The target is a C-type cytochrome from Zoogloea.

Target sequence: MAARLLTCAFALFATTSPLHAVEVADPNVKVDTSGLATLSGNPASNPYRGNARAADIGRTAFNQACARCHGIDAVNKGQVGPDLTKMDRACRRITDPAVQRLCVEDNDDFFLKSVQQGKVRVGVVHMPAWQDVLSPAAIWTLRTFLETRRGQ

Starting binder sequence: MSKRRYLIEDEFGKKVILDDDEVVEEDEEINRIHRIGKKALENKPSVELPNSEGLRYTVYLIEKE

Folding the sequences together gives this model.
Amino acid sequence: MAARLLTCAFALFATTSPLHAVEVADPNVKVDTSGLATLSGNPASNPYRGNARAADIGRTAFNQACARCHGIDAVNKGQVGPDLTKMDRACRRITDPAVQRLCVEDNDDFFLKSVQQGKVRVGVVHMPAWQDVLSPAAIWTLRTFLETRRGQ
Amino acid sequence: MSKRRYLIEDEFGKKVILDDDEVVEEDEEINRIHRIGKKALENKPSVELPNSEGLRYTVYLIEKE
Repeated sequence: MAARLLTCAFALFATTSPLHAVEVADPNVKVDTSGLATLSGNPASNPYRGNARAADIGRTAFNQACARCHGIDAVNKGQVGPDLTKMDRACRRITDPAVQRLCVEDNDDFFLKSVQQGKVRVGVVHMPAWQDVLSPAAIWTLRTFLETRRGQ
Repeated sequence: MSKRRYLIEDEFGKKVILDDDEVVEEDEEINRIHRIGKKALENKPSVELPNSEGLRYTVYLIEKE
């Protein structure tokens, strides 16, 4: 008679992973993009590039949604998020206009995906996903604001 | 096997080889160089790209063997 129940005596540590502070997107953030071109779909490149009104909207939105981790006006003084004023440095060093355009398009796509989807890293403060709070228009105002922050 | 491979070499001779789909964990500068280099190569033998600190990289398409 074969007996067994392998009672795995592992006290299944239902090890709760240590719960570090989990960042979630603040659902109360509201970004008013009226006065800007209405976007359809989810554009992969910044339709507001160089638009001063979009940069102004983006500054307000950034300080409301992003500054806790990235610093007021993206001035990083040792906050847990990376210094976002550096994101355009590589592309600005490129002198070939066709290659620079490819670099800028890549930065735009990376930015959009990062904000919409968030990032999670062990031992580093993760970035929450914003796609349920911020419209594509709002996200592009953030990008447009950050383009004004040339390493400041 | 239809994946292409790329040699990425910095100005000091440090090298890495990545295929089309590869991503280097924890090195977004190389990942950017790889993504843009693939597009910028077209029919050229190589393309030079800077990182955010101005370090120069050369990207080559290498044949699979």

Every structure and outcome here is a computed prediction, not a measurement.

## Variant 1

Q: The starting design is our reference. What consequence does changing its arginine 35 to glutamate have for binding?

A: Predicted binding becomes far weaker. Arg35, on the binder's helix, lies against target Asp106 and forms a salt bridge with it. With glutamate, the binder cannot be placed reliably, plausibly because like charges now face each other.

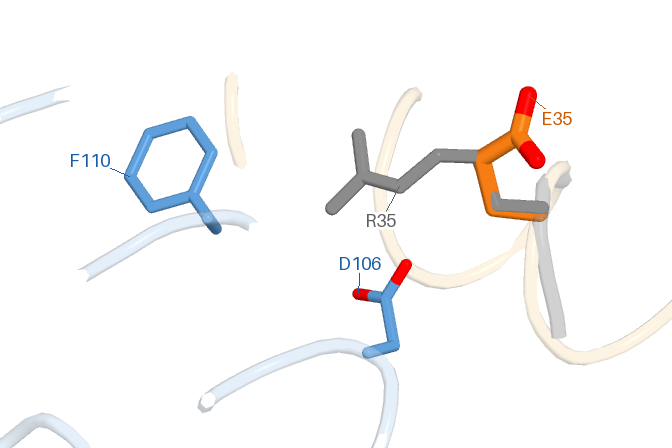
Arginine 35 to glutamate, overlaid on the reference pose, with the old side chain gray, the new one orange, and target Asp106 and Phe110 blue. Here and below, any dashes link polar atoms that lie close in one sampled model; a bond that most other predictions lack is treated as absent in the text.

## Variant 2

Q: Could isoleucine 36 to methionine boost the binder's affinity?

A: No, predicted binding falls sharply. Ile36, also on the helix, rests against target Cys103 and Asp106. The variant has no dependable bound position, which suggests that the longer side chain fits poorly here.

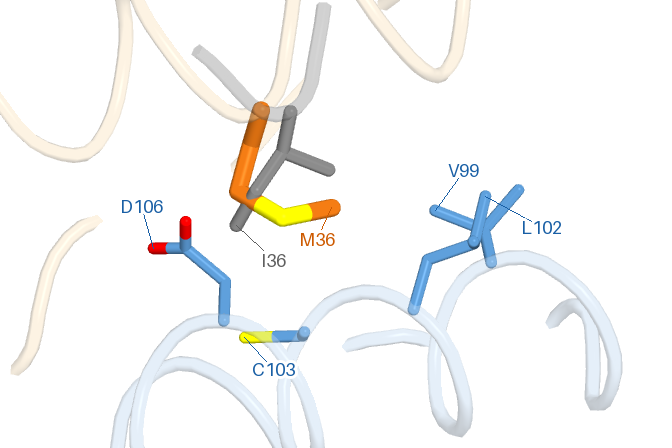
Isoleucine 36 to methionine, with target Val99, Leu102, Cys103 and Asp106.

## Variant 3

Q: Should arginine 35 to methionine be avoided?

A: Yes, modelled binding drops steeply, and the binder's placement becomes uncertain. Methionine offers a long side chain for packing but cannot pair with the charge of target Asp106, so packing alone seems insufficient.

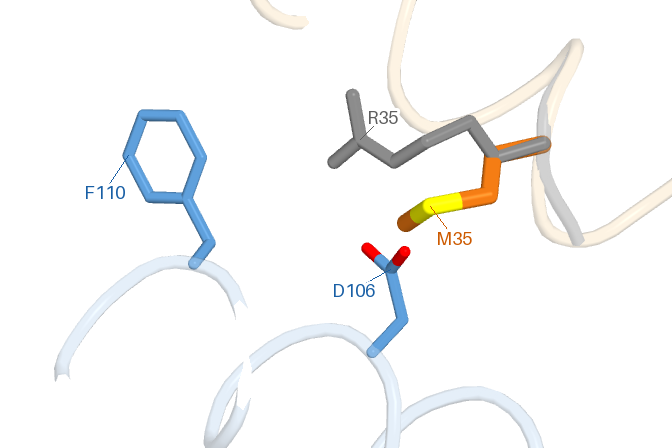
Arginine 35 to methionine, overlaid on the reference pose beside target Asp106 and Phe110.

## Variant 4

Q: What does alanine 40 to lysine do to binding?

A: Binding is predicted to become much weaker. The small Ala40 on the binder's helix sits against target Val99. Lysine yields no convincing complex, perhaps because a long, charged side chain is hard to accommodate at this nonpolar contact.

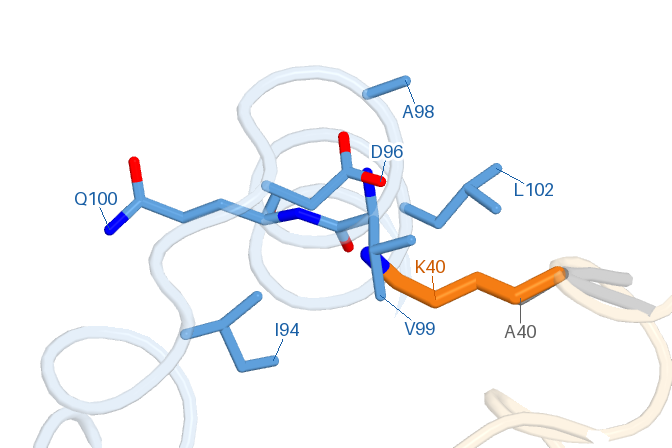
Alanine 40 to lysine, overlaid on the reference pose near target Ile94, Asp96, Val99 and Leu102.

## Variant 5

Q: Could glutamate 28 to isoleucine strengthen binding?

A: Yes, predicted binding improves, and this variant becomes the reference. Glu28 on the binder's helix leans on target Phe110, whereas isoleucine makes no lasting contact with the target. The contacts therefore do not explain the gain.

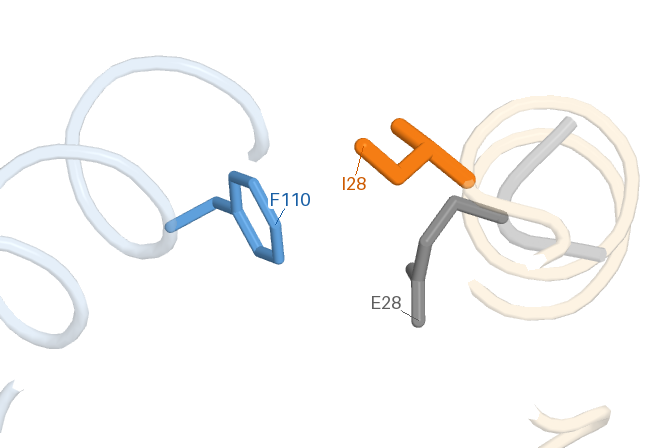
Glutamate 28 to isoleucine, with target Phe110.

## Variant 6

Q: Should we avoid combining lysine 39 to arginine with glutamate 53 to threonine?

A: Yes, computed binding drops heavily. On the helix, Arg39 keeps lysine's contact with target Leu102 and adds a salt bridge to Glu105. In a binder loop, however, Glu53's salt bridge to target Arg89 gives way to a faint touch between threonine and target Arg93.

Elsewhere, binder Lys44 and Val47 gain contacts with target Asp96 and Val99, while binder Glu26, Arg32 and Ser52 lose theirs with target Arg121, Ala90 and Arg93, respectively. The losses may outweigh the gains, but neither edit can be blamed alone.

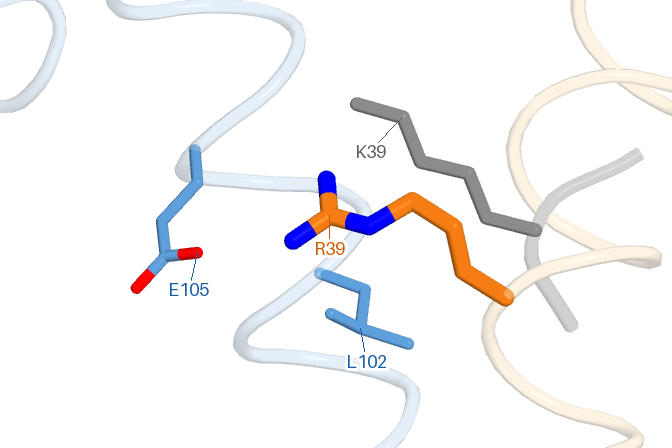
Lysine 39 to arginine, with target Leu102 and Glu105.

## Variant 7

Q: What consequence does lysine 39 to glycine have?

A: Predicted binding becomes far weaker. Binder Lys39 lies along target Leu102, which glycine hardly reaches. Lost packing is a likely cause, and glycine may also loosen the helix.

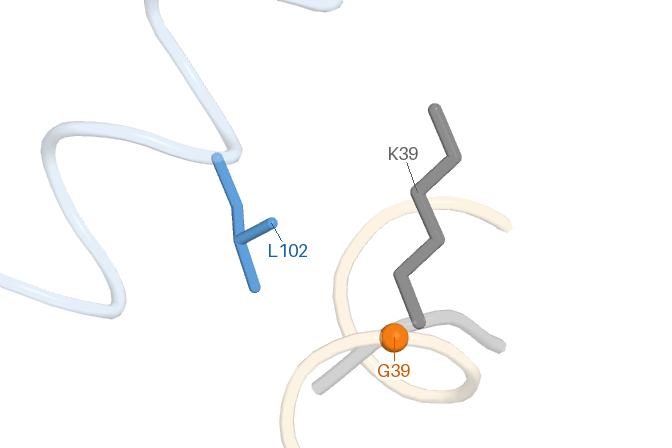
Lysine 39 to glycine, with target Leu102.

## Variant 8

Q: Could proline 50 to valine boost affinity?

A: No, expected affinity is greatly reduced. Pro50, in the binder's third strand, nestles against target Arg93 and Ile94. Valine is also nonpolar, yet the binding arrangement becomes uncertain, so proline's ring shape or backbone restraint may matter.

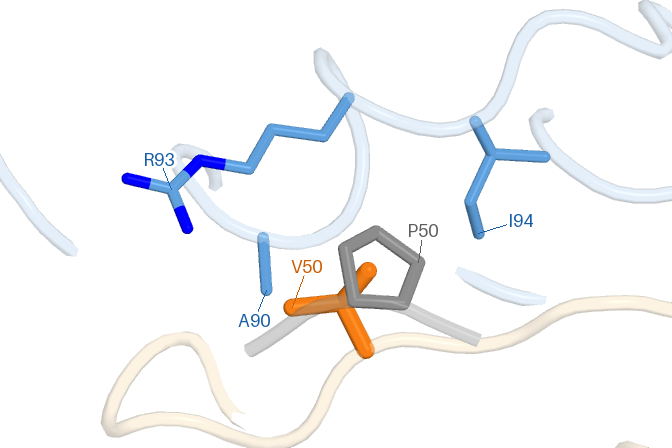
Proline 50 to valine, with target Ala90, Arg93 and Ile94.

## Variant 9

Q: Should lysine 44 to arginine be avoided?

A: No, it boosts predicted binding and joins Ile28 in the reference. Lys44, in a binder loop, has no steady partner, whereas arginine forms a salt bridge with target Asp96. Its broad charged tip probably reaches the carboxylate more easily. Binder Val47 also settles against target Val99, while binder Ala40 leaves that residue and Arg32 loses its packing against target Ala90.

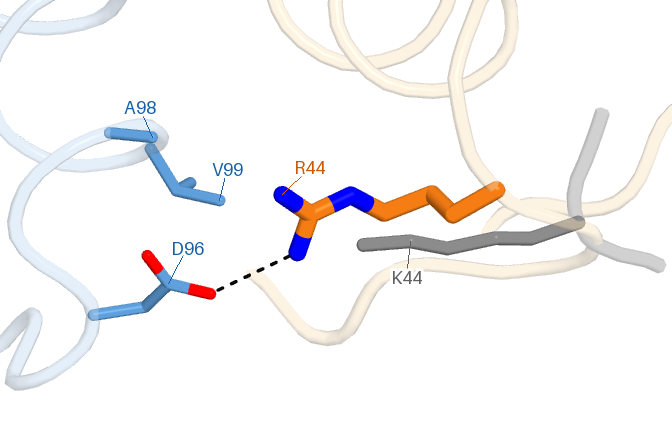
Lysine 44 to arginine, with target Asp96, Ala98 and Val99.

## Variant 10

Q: What follows from arginine 44 to histidine together with asparagine 51 to tryptophan?

A: Modelled binding becomes much weaker, with no reliable placement of the binder. Histidine, shorter and mostly neutral, is unlikely to keep the salt bridge to target Asp96. In the third strand, tryptophan may crowd target Ala90 and Arg93, which asparagine only brushes. Either edit could be responsible.

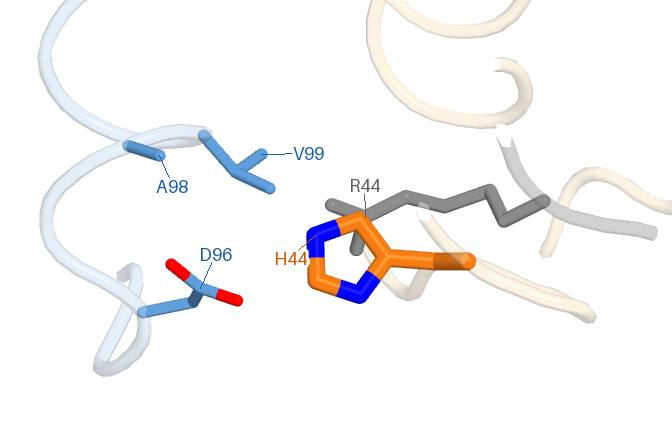
Arginine 44 to histidine, with target Asp96, Ala98 and Val99.

## Variant 11

Q: Could arginine 35 to isoleucine, with glutamate 53 to alanine, improve binding?

A: No, predicted binding plunges, and no clear bound arrangement emerges. In this reference, binder Glu53 only grazes target Lys86 and Arg93, while Arg35 still pairs with target Asp106. Losing that pair is the likelier cause, given the earlier single edits at position 35.

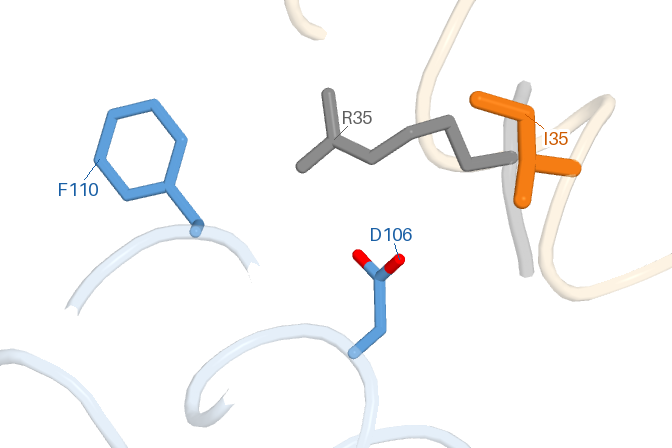
Arginine 35 to isoleucine, overlaid on the reference pose beside target Asp106 and Phe110.

## Variant 12

Q: Should we avoid arginine 32 to phenylalanine combined with arginine 44 to glutamate?

A: Yes, computed binding drops sharply. On the helix, Arg32 only skims target Ala90, Asp106 and Asn107, whereas phenylalanine presses against Ala90 and Cys103. But Glu44 loses the bridge to target Asp96 and may repel it, and binder Val47 leaves target Val99. New contacts from binder Lys39, Ala40 and Glu53 to target Asp106, Val99 and Arg89, respectively, apparently do not compensate. The two edits' effects cannot be separated.

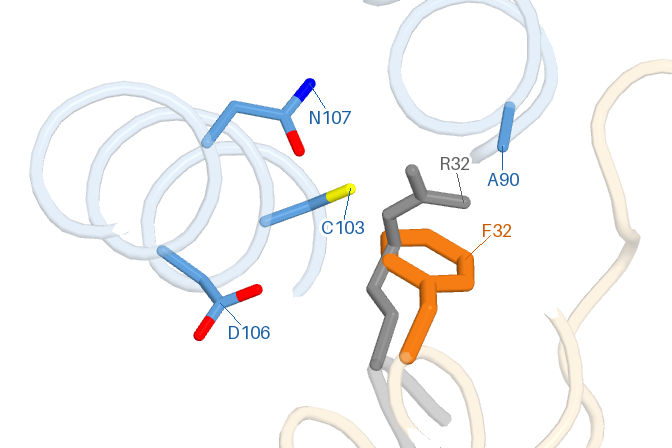
Arginine 32 to phenylalanine, with target Ala90, Cys103, Asp106 and Asn107.

## Variant 13

Q: What consequence does glutamate 26 to aspartate have?

A: Essentially none is predicted, so the reference stays. Glu26, in a binder loop, has no stable contact in this reference, while aspartate forms a salt bridge with target Arg121. Such a pair may gain little over contact with water.

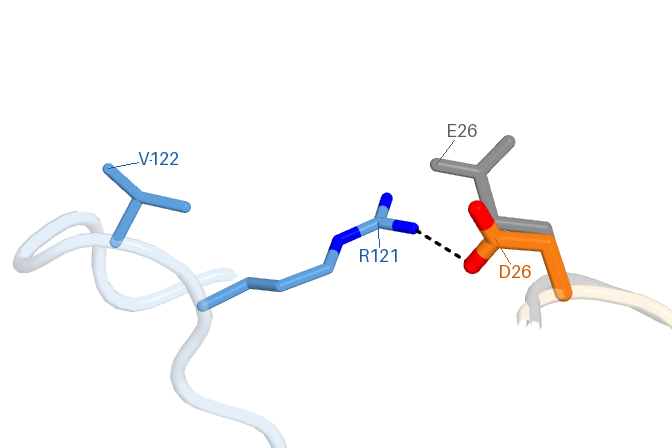
Glutamate 26 to aspartate, with target Arg121 and Val122.

## Variant 14

Q: Could asparagine 51 to serine boost affinity?

A: No, predicted binding stays about level, and the edit is not kept. Both small polar side chains lightly touch target Ala90 and Arg93. Binder Pro50 gains packing against target Ala90, without evident benefit.

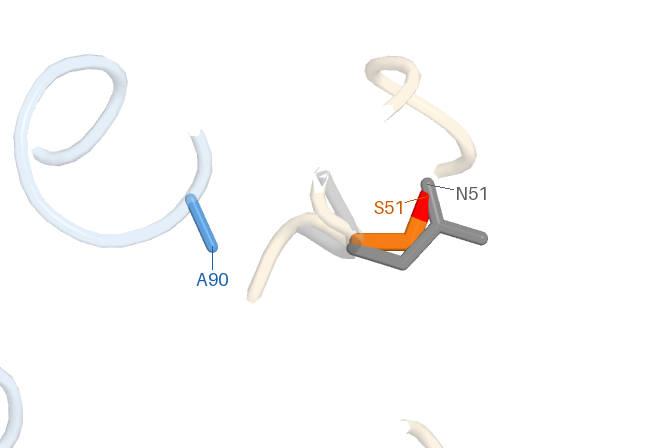
Asparagine 51 to serine, with target Ala90.

## Variant 15

Q: Should arginine 32 to glutamine, paired with isoleucine 36 to valine, be avoided?

A: No, modelled binding improves, and both edits enter the reference. Where arginine makes only glancing contacts, Gln32 rests on target Met87 and hydrogen bonds to its backbone and to target Asn107. Val36 retains the contacts with target Cys103 and Asp106 and adds Leu102.

Binder Glu29 also gains packing and a salt bridge with target Lys86, and binder Arg35 now lies against target Phe110. The smaller side chains may let the helix seat more closely, though neither edit earns the credit alone.

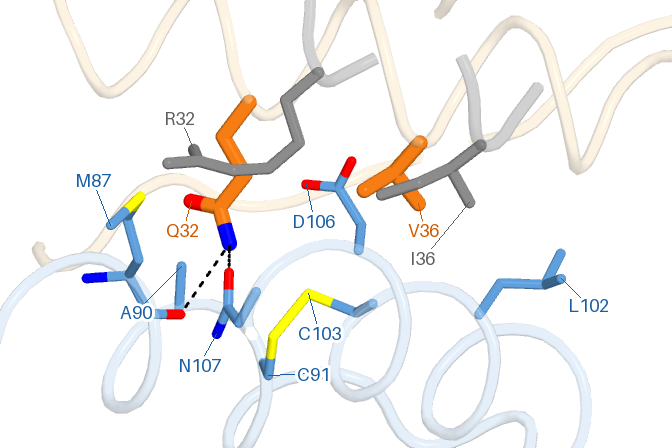
Arginine 32 to glutamine and isoleucine 36 to valine, with target Met87, Leu102, Cys103, Asp106 and Asn107.

## Variant 16

Q: What happens to binding with glutamate 29 to isoleucine and arginine 35 to proline?

A: It is predicted to become far weaker, and the binder's position is unresolved. The edits remove the charges that pair with target Lys86 and Asp106, and proline may distort the helix that carries both positions. Any of these effects could contribute.

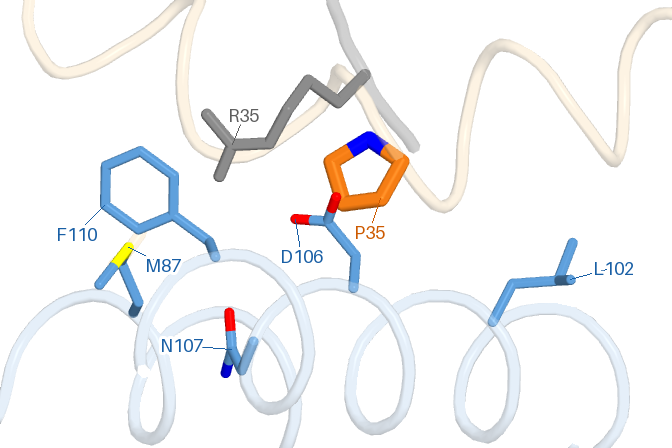
Arginine 35 to proline, overlaid on the reference pose near target Met87, Asp106, Asn107 and Phe110.

## Variant 17

Q: Could arginine 35 to histidine strengthen binding?

A: No, expected binding falls steeply. Arginine lies against target Asp106 and Phe110 and pairs with the aspartate, whereas histidine scarcely reaches Asp106. The binder shifts, its Glu29 parts from target Lys86, and its Gln32 loses the hydrogen bond to target Met87. Arg35 thus appears to hold the helix in place for its neighbors.

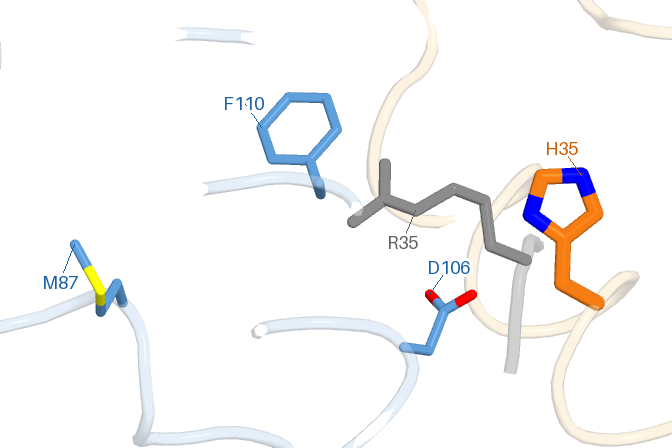
Arginine 35 to histidine, with target Met87, Asp106 and Phe110.

## What the predictions favor

The best design is variant 15, predicted to bind far better than the start. It carries glutamate 28 to isoleucine, arginine 32 to glutamine, isoleucine 36 to valine and lysine 44 to arginine.

Final binder sequence: MSKRRYLIEDEFGKKVILDDDEVVEEDIEINQIHRVGKKALENRPSVELPNSEGLRYTVYLIEKE

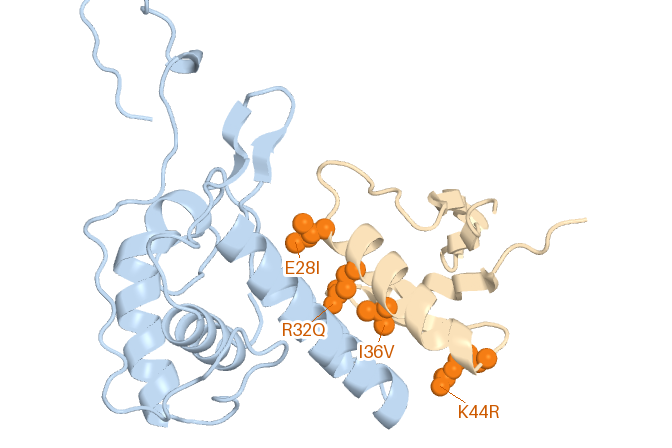
The whole final complex, with the target pale blue, the binder pale orange and the side chains that differ from the start as orange spheres.

The predictions favor a binder that meets the target's aspartates with arginines: Arg35 for target Asp106 and Arg44 for target Asp96. Along the helix, they favor a compact, branched residue at 36 and a side chain at 39 long enough to reach target Leu102, such as lysine, which also pairs with Asp106. Glutamine at 32, tested only alongside Val36, supplies hydrogen bonds, and isoleucine is preferred to glutamate at 28 for reasons that remain unclear.

Around this core, binder Val47 covers target Val99, Pro50 fits against target Arg93 and Ile94, and the backbone of binder Ser52 hydrogen bonds to target Arg93. Acidic side chains at binder positions 26 and 29 meet target Arg121 and Lys86.

The predictions disfavor replacing Arg35, and likewise methionine at 36, glycine at 39, lysine at 40 and valine at 50. Histidine and glutamate at 44 are suspect too, though each appears only with another edit. A new salt bridge does not by itself ensure better predicted binding, so weigh it against what the rest of the interface gives up.